The target was Immunity protein 30 from Dysgonomonas macrotermitis.

Target sequence: MTIEELINEYKQMTYVCSLIDYADMETVEQNNQAVNRMYEIIELIRNRKEKDEILEFSKLLDIEENRTDIWVAVQILEMLEVDNDTEEKALRIIKKDAETSTGMKYWLEDYSRKKDL

Starting antibody Fv, numbered sequentially along each chain: VH: DVQLQESGPSLVKPSQTLSLTCSVTGDSIRVVIWSWIRKFPGNRLEYMGYVNASIYTYYNPSLKSRISITRDTSKNQYYLDLNSVTTEDTATYYCANHYMQYWGQGTLVTVSA VL: DIVLTQSPATLSVTPGNSVSLSCRASQSVGKKFHWYQQKSHESPRLLIKAASTLASGIPSRFSGSGSGTDFTLSINSVETEDFGMYFCQQITNKSITFGGGTKLEIK

Structure prediction before any mutation:
């Protein structure tokens, strides 16, 4: 699959995740499948080891629709080696979300601790 | 089959942080909603919180400033940290998946001076 | 917060008889409502999901009914292994709470 096809599929998966109702088992299952596919896409990109593809994928940090920027920010920092500019941008997105999300606040604290070690 | 196992100290002193680990086999923790629940003496259950991919969390309002649920996907583990414990935090602590179909065996944590 | 009130607190029954356990929600939860069983020294297990759907591996003598605020767990012909605690639970987008439990014990 081309990097463009992987990016388009990733965006479709964030849309599927946006439909979650935590009390509706079918939507939770669809969310879990979509999240699994998003991690598979990042694993494919990581294993191909093409810096241009990583930069192209990282342009999703500019897409706020369906919280795509937040999904990408978390997953690229967990799974990919990115340049300093990309890392800084991803962290800014997460820091902004952490102002209203306790879970993201704790994610940031854990991330910072692992980096200092 | 999914299996969950709690681990951590059985005795914690007041004002300390209670830290527990849930180890998961048979499924990946990065794609599923994972929960902590506790049972007090007297058989009352309290839902403590969940994490979904670190992007969405829920914490019971009664625990809000004291609780943290985090994960390490490389170890397939997720964690509970409960700060500033008192004797009222003495309970059996369980980890569970979403819809609580799979529960760990539970670990009793006693908070005592 | 949505409060779940279970009644009775204790229910004594002779094996072979049938029982019903009640749970009332302070606000409508539709069918976003579940039942759990916990026997002594065991972890809880899911019995009924979405008010009336039997969970995998649960005997057909268990059934659930209700919607909105009033929910019932029924056990036809109670067996000796059924004694223990029963908890109701609601899961909504705003909160997740358990009822206080009903102890089912031998008469």
């Amino acid at each position: 699959m081309t990097i463009e096809e992987l990016i388009n599929e990733y965006k479709q998966m964030t849309y599927v995740c946006s439909l979650i109702d935590y009390a509706d088992m079918e939507t939770v299952e669809q969310n879990n499948q979509a999240v699994n596919r998003m991690y598979e896409i990042i694993e494919l990109i990581r294993n191909r080891k093409e810096k241009d593809e990583i930069l192209e994928f990282s342009k999703l940090l500019d897409i706020e629709e369906n919280r795509t920027d937040i999904w990408v920010a978390v997953q690229i920092l967990e799974m990919l080696e990115v340049d300093n500019d990309t890392e800084e941008k991803a962290l800014r997105i997460i820091k902004k979300d952490a102002e209203t999300s306790t879970g993201m606040k704790y994610w940031l604290e854990d991330y910072s601790r692992k980096k200092d070690l | 089959d999914v299996q969950l196992q709690e681990s951590g100290p059985s005795l914690v002193k007041p004002s300390q942080t209670l830290s527990l680990t849930c180890s998961v086999t048979g499924d990946s923790i990065r794609v599923v909603i994972w929960s902590w629940i506790r049972k007090f003496p007297g058989n009352r259950l309290e839902y403590m919180g969940y994490v979904n991919a670190s992007i969405y969390t829920y914490y019971n309002p009664s625990l809000k400033s004291r609780i943290s649920i985090t994960r390490d996907t490389s170890k397939n583990q997720y964690y509970l940290d409960l700060n500033s414990v008192t004797t009222e935090d003495t309970a059996t602590y369980y980890c569970a998946n979403h819809y609580m179909q799979y529960w760990g065996q539970g670990t009793l944590v006693t908070v005592s001076a | 917060d949505i409060v779940l009130t279970q009644s009775p607190a204790t229910l004594s029954v002779t094996p072979g008889n049938s029982v019903s356990l009640s749970c009332r929600a302070s606000q409508s939860v539709g069918k976003k409502f579940h039942w759990y069983q916990q026997k002594s020294h065991e972890s809880p297990r899911l019995l009924i999901k979405a008010a009336s759907t039997l969970a995998s591996g649960i005997p057909s003598r268990f059934s659930g009914s209700g919607s909105g605020t009033d929910f019932t767990l029924s056990i036809n012909s109670v067996e000796t292994e059924d004694f223990g605690m029963y908890f109701c639970q609601q899961i909504t987008n705003k909160s997740i709470t358990f009822g206080g439990g009903t102890k089912l014990e031998i008469k």

All structures and binding changes here were computed, and none was measured in the lab.

Heavy Y56F and light K32Y, placed together in the starting design, left predicted binding about where it was. In CDR-H2, F56 still lay against target R67 but lacked the hydroxyl that had hydrogen-bonded to it. In CDR-L1, Y32 gave up the lysine's salt bridge with target D21 and rested on target A23 and D24. Heavy R71 also lost its hydrogen bond to target Y39. The starting design remained the current lead.

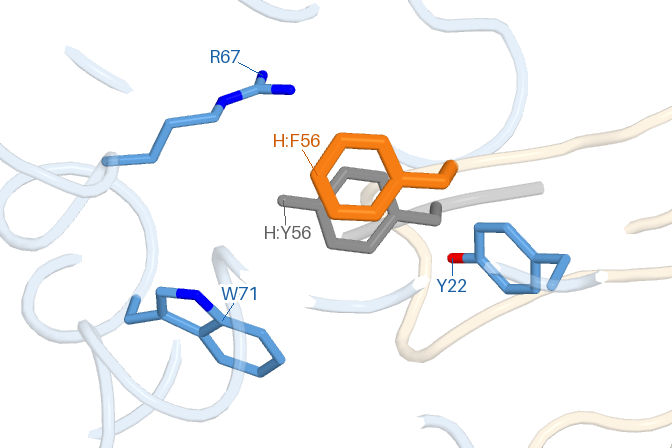
Heavy Y56F near target Y22, R67 and W71, with the old side chain in gray, the new one in orange and the target in blue. Dashes in these pictures mark polar contacts in a single prediction; the description keeps to bonds found in a majority of the models.

With heavy I33Y, Y56Q and T57A, the binder was predicted to bind worse. Heavy I33, in CDR-H1, had sat against target Y22, while heavy Y56 and T57 had met target R67 and G103. The mutant could not be placed reliably on the target, so there were no new contacts to explain the loss, and it was dropped.

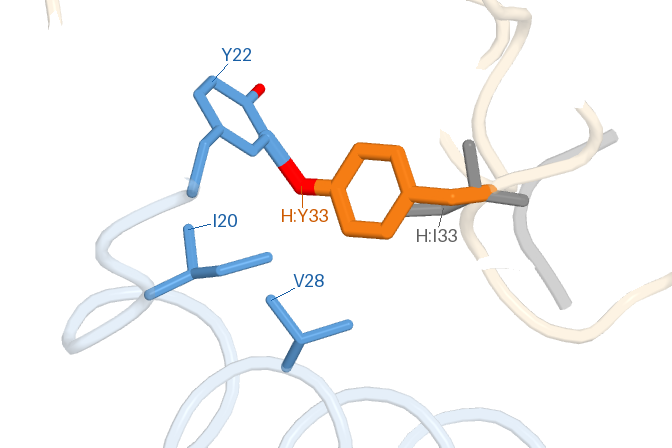
Heavy I33Y with target I20, Y22 and V28.

Heavy V31E was expected to strengthen the complex greatly. The CDR-H1 valine had rested on target V35 and N36, whereas the glutamate hydrogen-bonded to target N32, despite coming close to the like charge of target E29. The backbone of heavy R30 gained a hydrogen bond to target N36, and heavy V32 settled onto target N32 and V35, although heavy R30 and R71 lost contacts with target Y39. A polar residue probably let the loop sit better along this asparagine-rich helix. This mutant became the current lead.

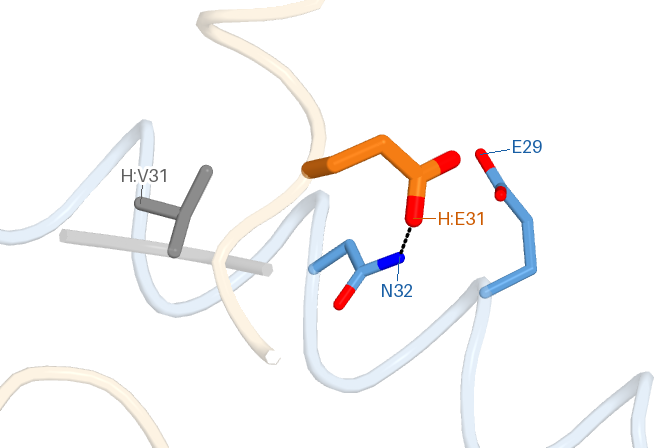
Heavy V31E near target E29 and N32, with the old binder laid onto the new pose.

With heavy E31S, H98Y and Y99L, the modelled complex seemed about as tightly bound as the current lead. S31 returned to target V35 and N36. In CDR-H3, Y98 kept the histidine's hydrogen bond to the target Y22 backbone. L99 still covered target M25 and V28, but could not make the tyrosine's hydrogen bonds to the backbone of target residues 22 to 25. A new salt bridge from heavy R30 to target E43 may have offset some of that loss. None of the three was kept.

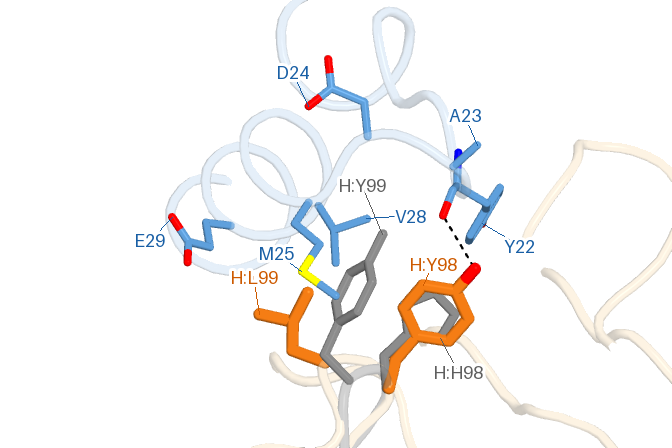
Heavy Y99L and H98Y beside target Y22, A23, D24, M25, V28 and E29.

Owing to heavy I33V, N52S and Y99S, the predicted complex weakened. V33 and S52, the latter in CDR-H2, preserved their contacts with target Y22, but S99 lost the backbone hydrogen bonds, left target V28 and only grazed target M25. Heavy S54 also lost a hydrogen bond to target E78. Shrinking three side chains plausibly left this region underfilled, and the current lead stood.

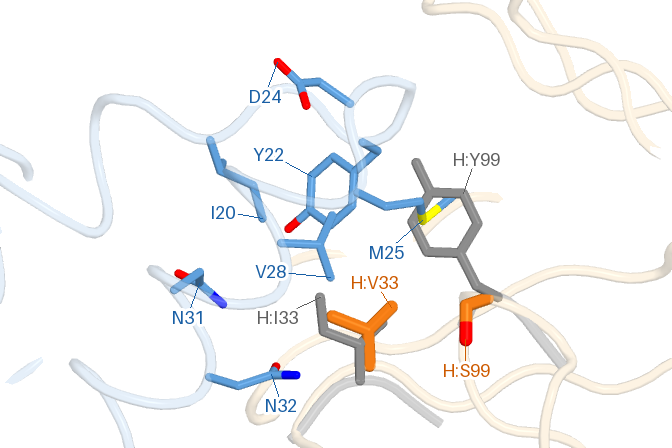
Heavy Y99S and I33V among target Y22, D24, M25 and V28.

Heavy Y56F and H98F, placed in the current lead, shifted predicted binding favorably. F56 stayed against target R67 and W71, and F98 against target Y22 and V28, though each gave up a hydrogen bond. Heavy R71 regained its hydrogen bond to target Y39. Nonpolar rings may have suited these partly aromatic surfaces, but neither mutation could be credited alone, and Y56F had brought no net gain when paired with light K32Y. Both were carried forward.

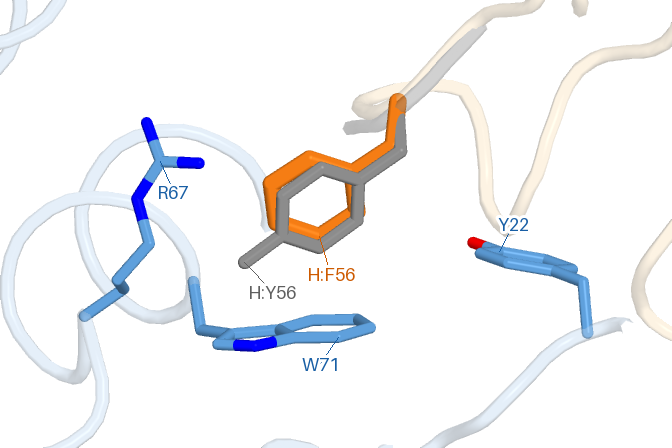
Heavy Y56F against target Y22, R67 and W71.

When heavy Y50R and S54K were made in CDR-H2, the binder was predicted to bind far worse. R50 still touched target Y22, and K54 replaced the serine's hydrogen bond to target E78 with a salt bridge. However, the framework hydrogen bonds from heavy R71 to target Y39 and heavy T73 to target E78 disappeared. The long lysine may have disturbed that network, or arginine may have been a poor substitute for a ring beside target Y22. The pair was discarded.

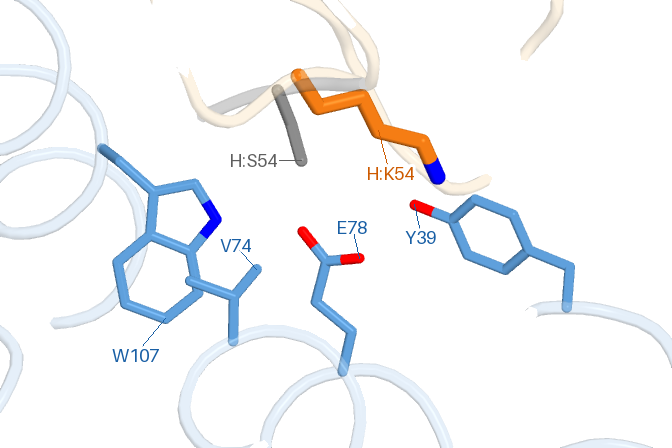
Heavy S54K among target Y39, V74, E78 and W107.

Heavy I29R and F98H, together with light I91M, were expected to strengthen the complex. In CDR-H1, I29 had made no consistent target contact, whereas R29 made a backbone hydrogen bond to target N32. Heavy V32 gained one too, while heavy E31 lost its own hydrogen bond there. H98 restored the bond to the target Y22 backbone, and heavy I67 gained a backbone bond to target Y106. Light M91, in CDR-L3, only brushed target Y22 and A23, as the isoleucine had. The gain may have come from better backbone pairing, with no single mutation clearly responsible. This became the current lead.

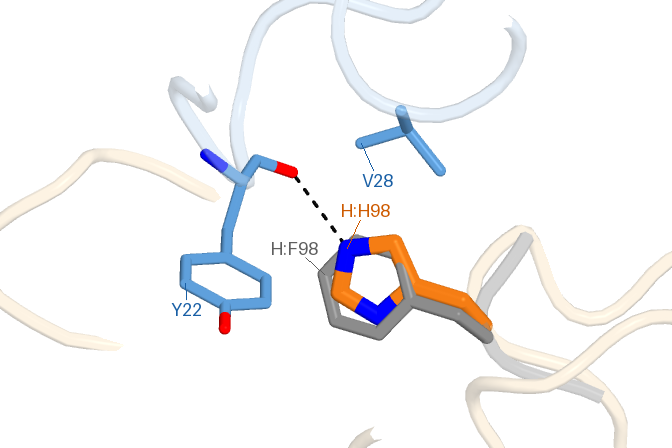
Heavy F98H beside target Y22 and V28.

With heavy E31D and H98E, the modelled complex seemed far more loosely bound. E31 had rested on target N32, and H98 on target Y22 and V28. No dependable binding geometry emerged for the mutant, so the cause was uncertain. Histidine, tyrosine and phenylalanine had all been accommodated at heavy 98, and replacing a ring with a carboxylate near the acidic target D21, D24 and E29 was one plausible problem. Neither mutation was kept.

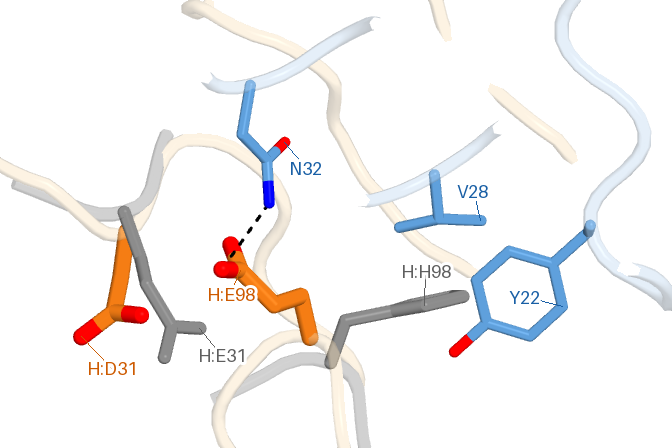
Heavy H98E and E31D with target Y22, V28 and N32.

After light K49V, the predicted complex held together about as before. Both lysine and valine at this framework position only skimmed target M25, which suggested that the site contributed little by this stage. The lysine stayed.

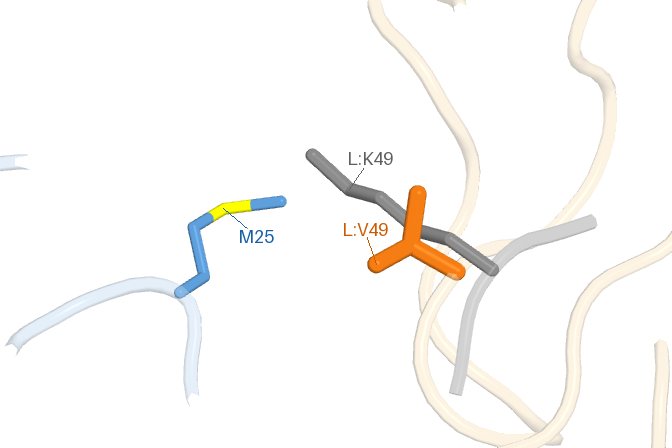
Light K49V near target M25.

Heavy R30H, N52I and Y99M, placed in the current lead, shifted predicted binding very unfavorably. H30 lost the backbone hydrogen bond to target N36 and made only faint contact. I52 still lay against target Y22 but could not hydrogen-bond to it or to target N31 as the asparagine had. M99 covered target M25 and V28 without the tyrosine's bonds to the target backbone. Heavy R29's backbone bond moved from target N32 to N36, and heavy V32's was lost. Removing so much polar anchoring at once probably explained the drop, and the mutant was set aside.

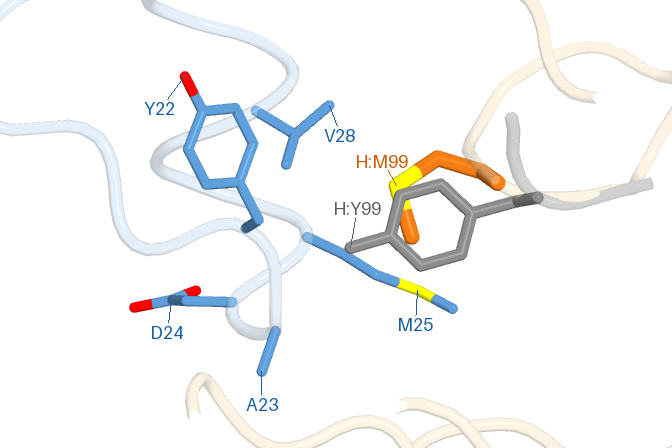
Heavy Y99M beside target Y22, A23, D24, M25 and V28.

With heavy Y99R alone, the binder was predicted to bind about equally well. Arginine gave up the hydrogen bonds to the target backbone and the contact with target V28, but stayed on target M25 and formed a salt bridge with target E29. That charge pairing apparently compensated, so the tyrosine's bonds were not indispensable. With no clear gain, Y99 was retained.

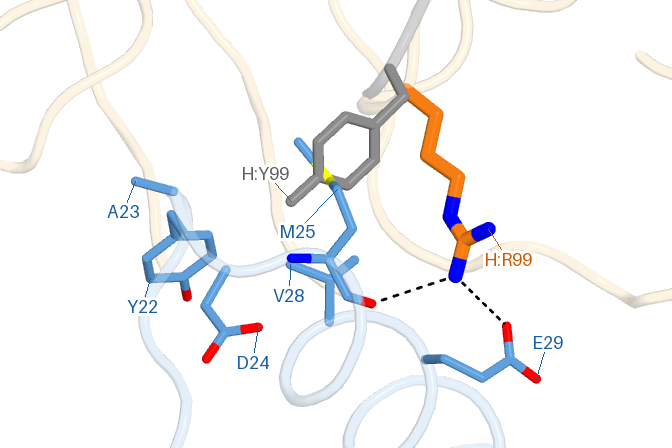
Heavy Y99R with target Y22, D24, M25, V28 and E29.

Heavy F56Y and light M91I, both reversions, were expected to weaken the complex. Y56 recovered its hydrogen bond to target R67 and still touched target W71, while light I91 remained at the fringe of target Y22 and A23. The contacts did not explain the loss, but they showed that an extra hydrogen bond need not improve a prediction. Heavy F56 and light M91 stayed.

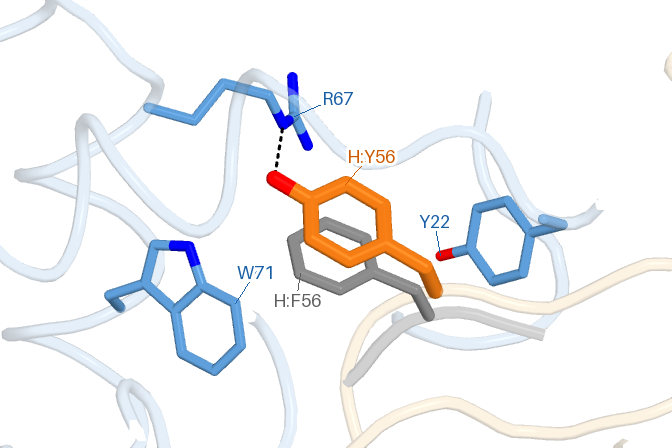
Heavy F56Y against target Y22, R67 and W71.

With heavy R30M, I33V and Y59L, the modelled complex seemed much more loosely bound. M30 made its backbone hydrogen bond to target N32 instead of N36, and heavy R29 switched the other way, adding a salt bridge with target E40. V33 still met target Y22. In CDR-H2, L59 kept target T102 but lost the tyrosine's contact with target Y106, and heavy R71 lost its bond to target Y39. A displaced CDR-H1 and reduced aromatic contact may have outweighed the salt bridge. The current lead was unchanged.

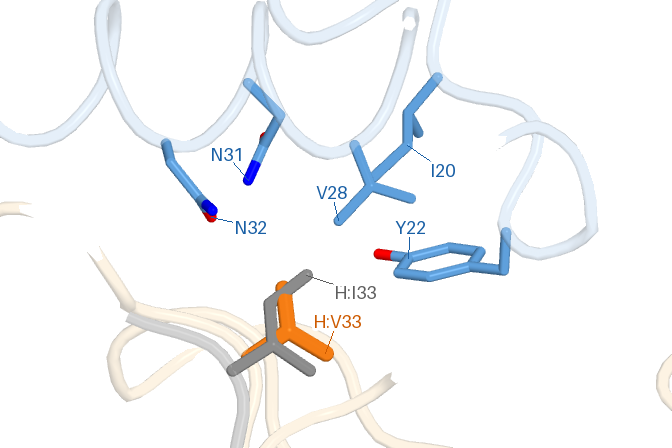
Heavy I33V among target I20, Y22, V28, N31 and N32.

Owing to heavy S54V and Y99M, the predicted complex weakened sharply. V54 leaned on target W107 but had no hydroxyl to offer target E78. M99 retained only its contact with target M25. The backbone bonds from heavy R29 and V32 to target N32 also vanished, so the two mutations seemed to have loosened the fit beyond their own sites. Both were rejected.

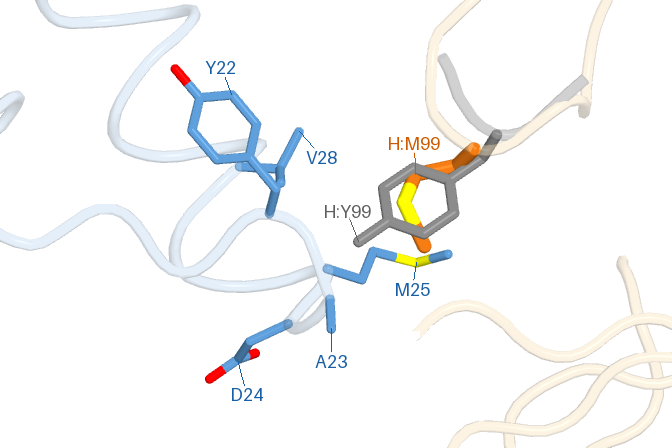
Heavy Y99M with target Y22, A23, D24, M25 and V28.

Heavy R29Y and I33K, placed in the current lead, moved predicted binding far in the unfavorable direction. R29 had made a backbone bond to target N32, and I33 had nestled against target Y22. The mutant's position on the target was too uncertain to read contacts from. Burying a lysine beside that ring could have been costly, though R29Y might also have contributed. Neither was kept.

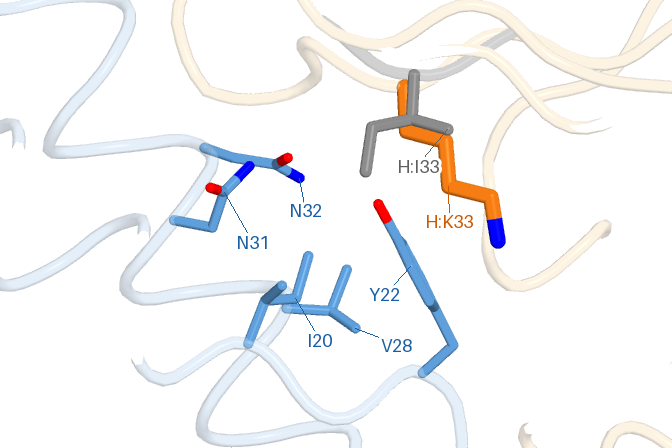
Heavy I33K with target I20, Y22, V28, N31 and N32.

The best design overall carried heavy I29R, V31E and Y56F plus light I91M. It had a confidently modelled interface and was predicted to bind far better than the starting design.

Final sequence: VH: DVQLQESGPSLVKPSQTLSLTCSVTGDSRREVIWSWIRKFPGNRLEYMGYVNASIFTYYNPSLKSRISITRDTSKNQYYLDLNSVTTEDTATYYCANHYMQYWGQGTLVTVSA VL: DIVLTQSPATLSVTPGNSVSLSCRASQSVGKKFHWYQQKSHESPRLLIKAASTLASGIPSRFSGSGSGTDFTLSINSVETEDFGMYFCQQMTNKSITFGGGTKLEIK

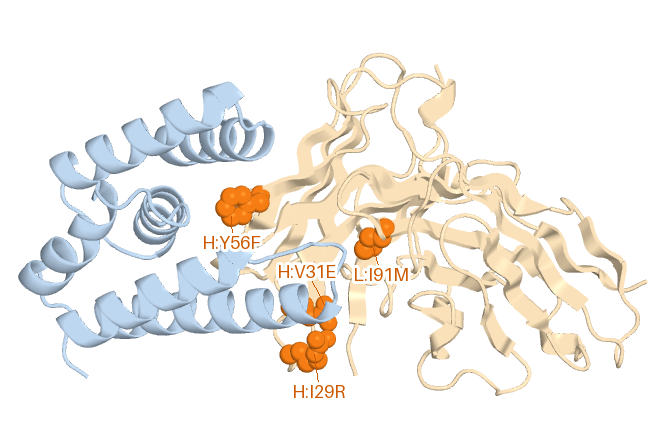
The whole final complex, with the target in pale blue, the binder in pale orange and the side chains that differ from the start as orange spheres.

Taken together, the predictions favored surrounding target Y22 with heavy I33, Y50, N52 and a ring at heavy 98, while CDR-H1 paired its backbone with target N32 and N36. Glutamate in place of valine at heavy 31 was the only gain traced to a single mutation, and the best design flanked it with R29, R30 and V32. Heavy 99 did well with a large side chain that covered target M25 and had a polar partner, either tyrosine reaching the target backbone or arginine reaching target E29, although leucine was tolerated in one combination.

On the other side of the interface, the favored design had nonpolar heavy I55 and F56 against target W71, the small hydroxyl side chain of heavy S54 at target E78, and aromatic heavy Y59 at target Y106. Framework heavy R71 and T73 held target Y39 and E78. The light chain made little direct contact.

The predictions disfavored mutants that replaced heavy I33, R30 or S54, put a charge at heavy 50 or 98, or put serine or methionine at heavy 99. All those changes came in combinations, so they were cautions rather than separate rules. A new salt bridge was not enough to rescue a mutant that lost the surrounding fit.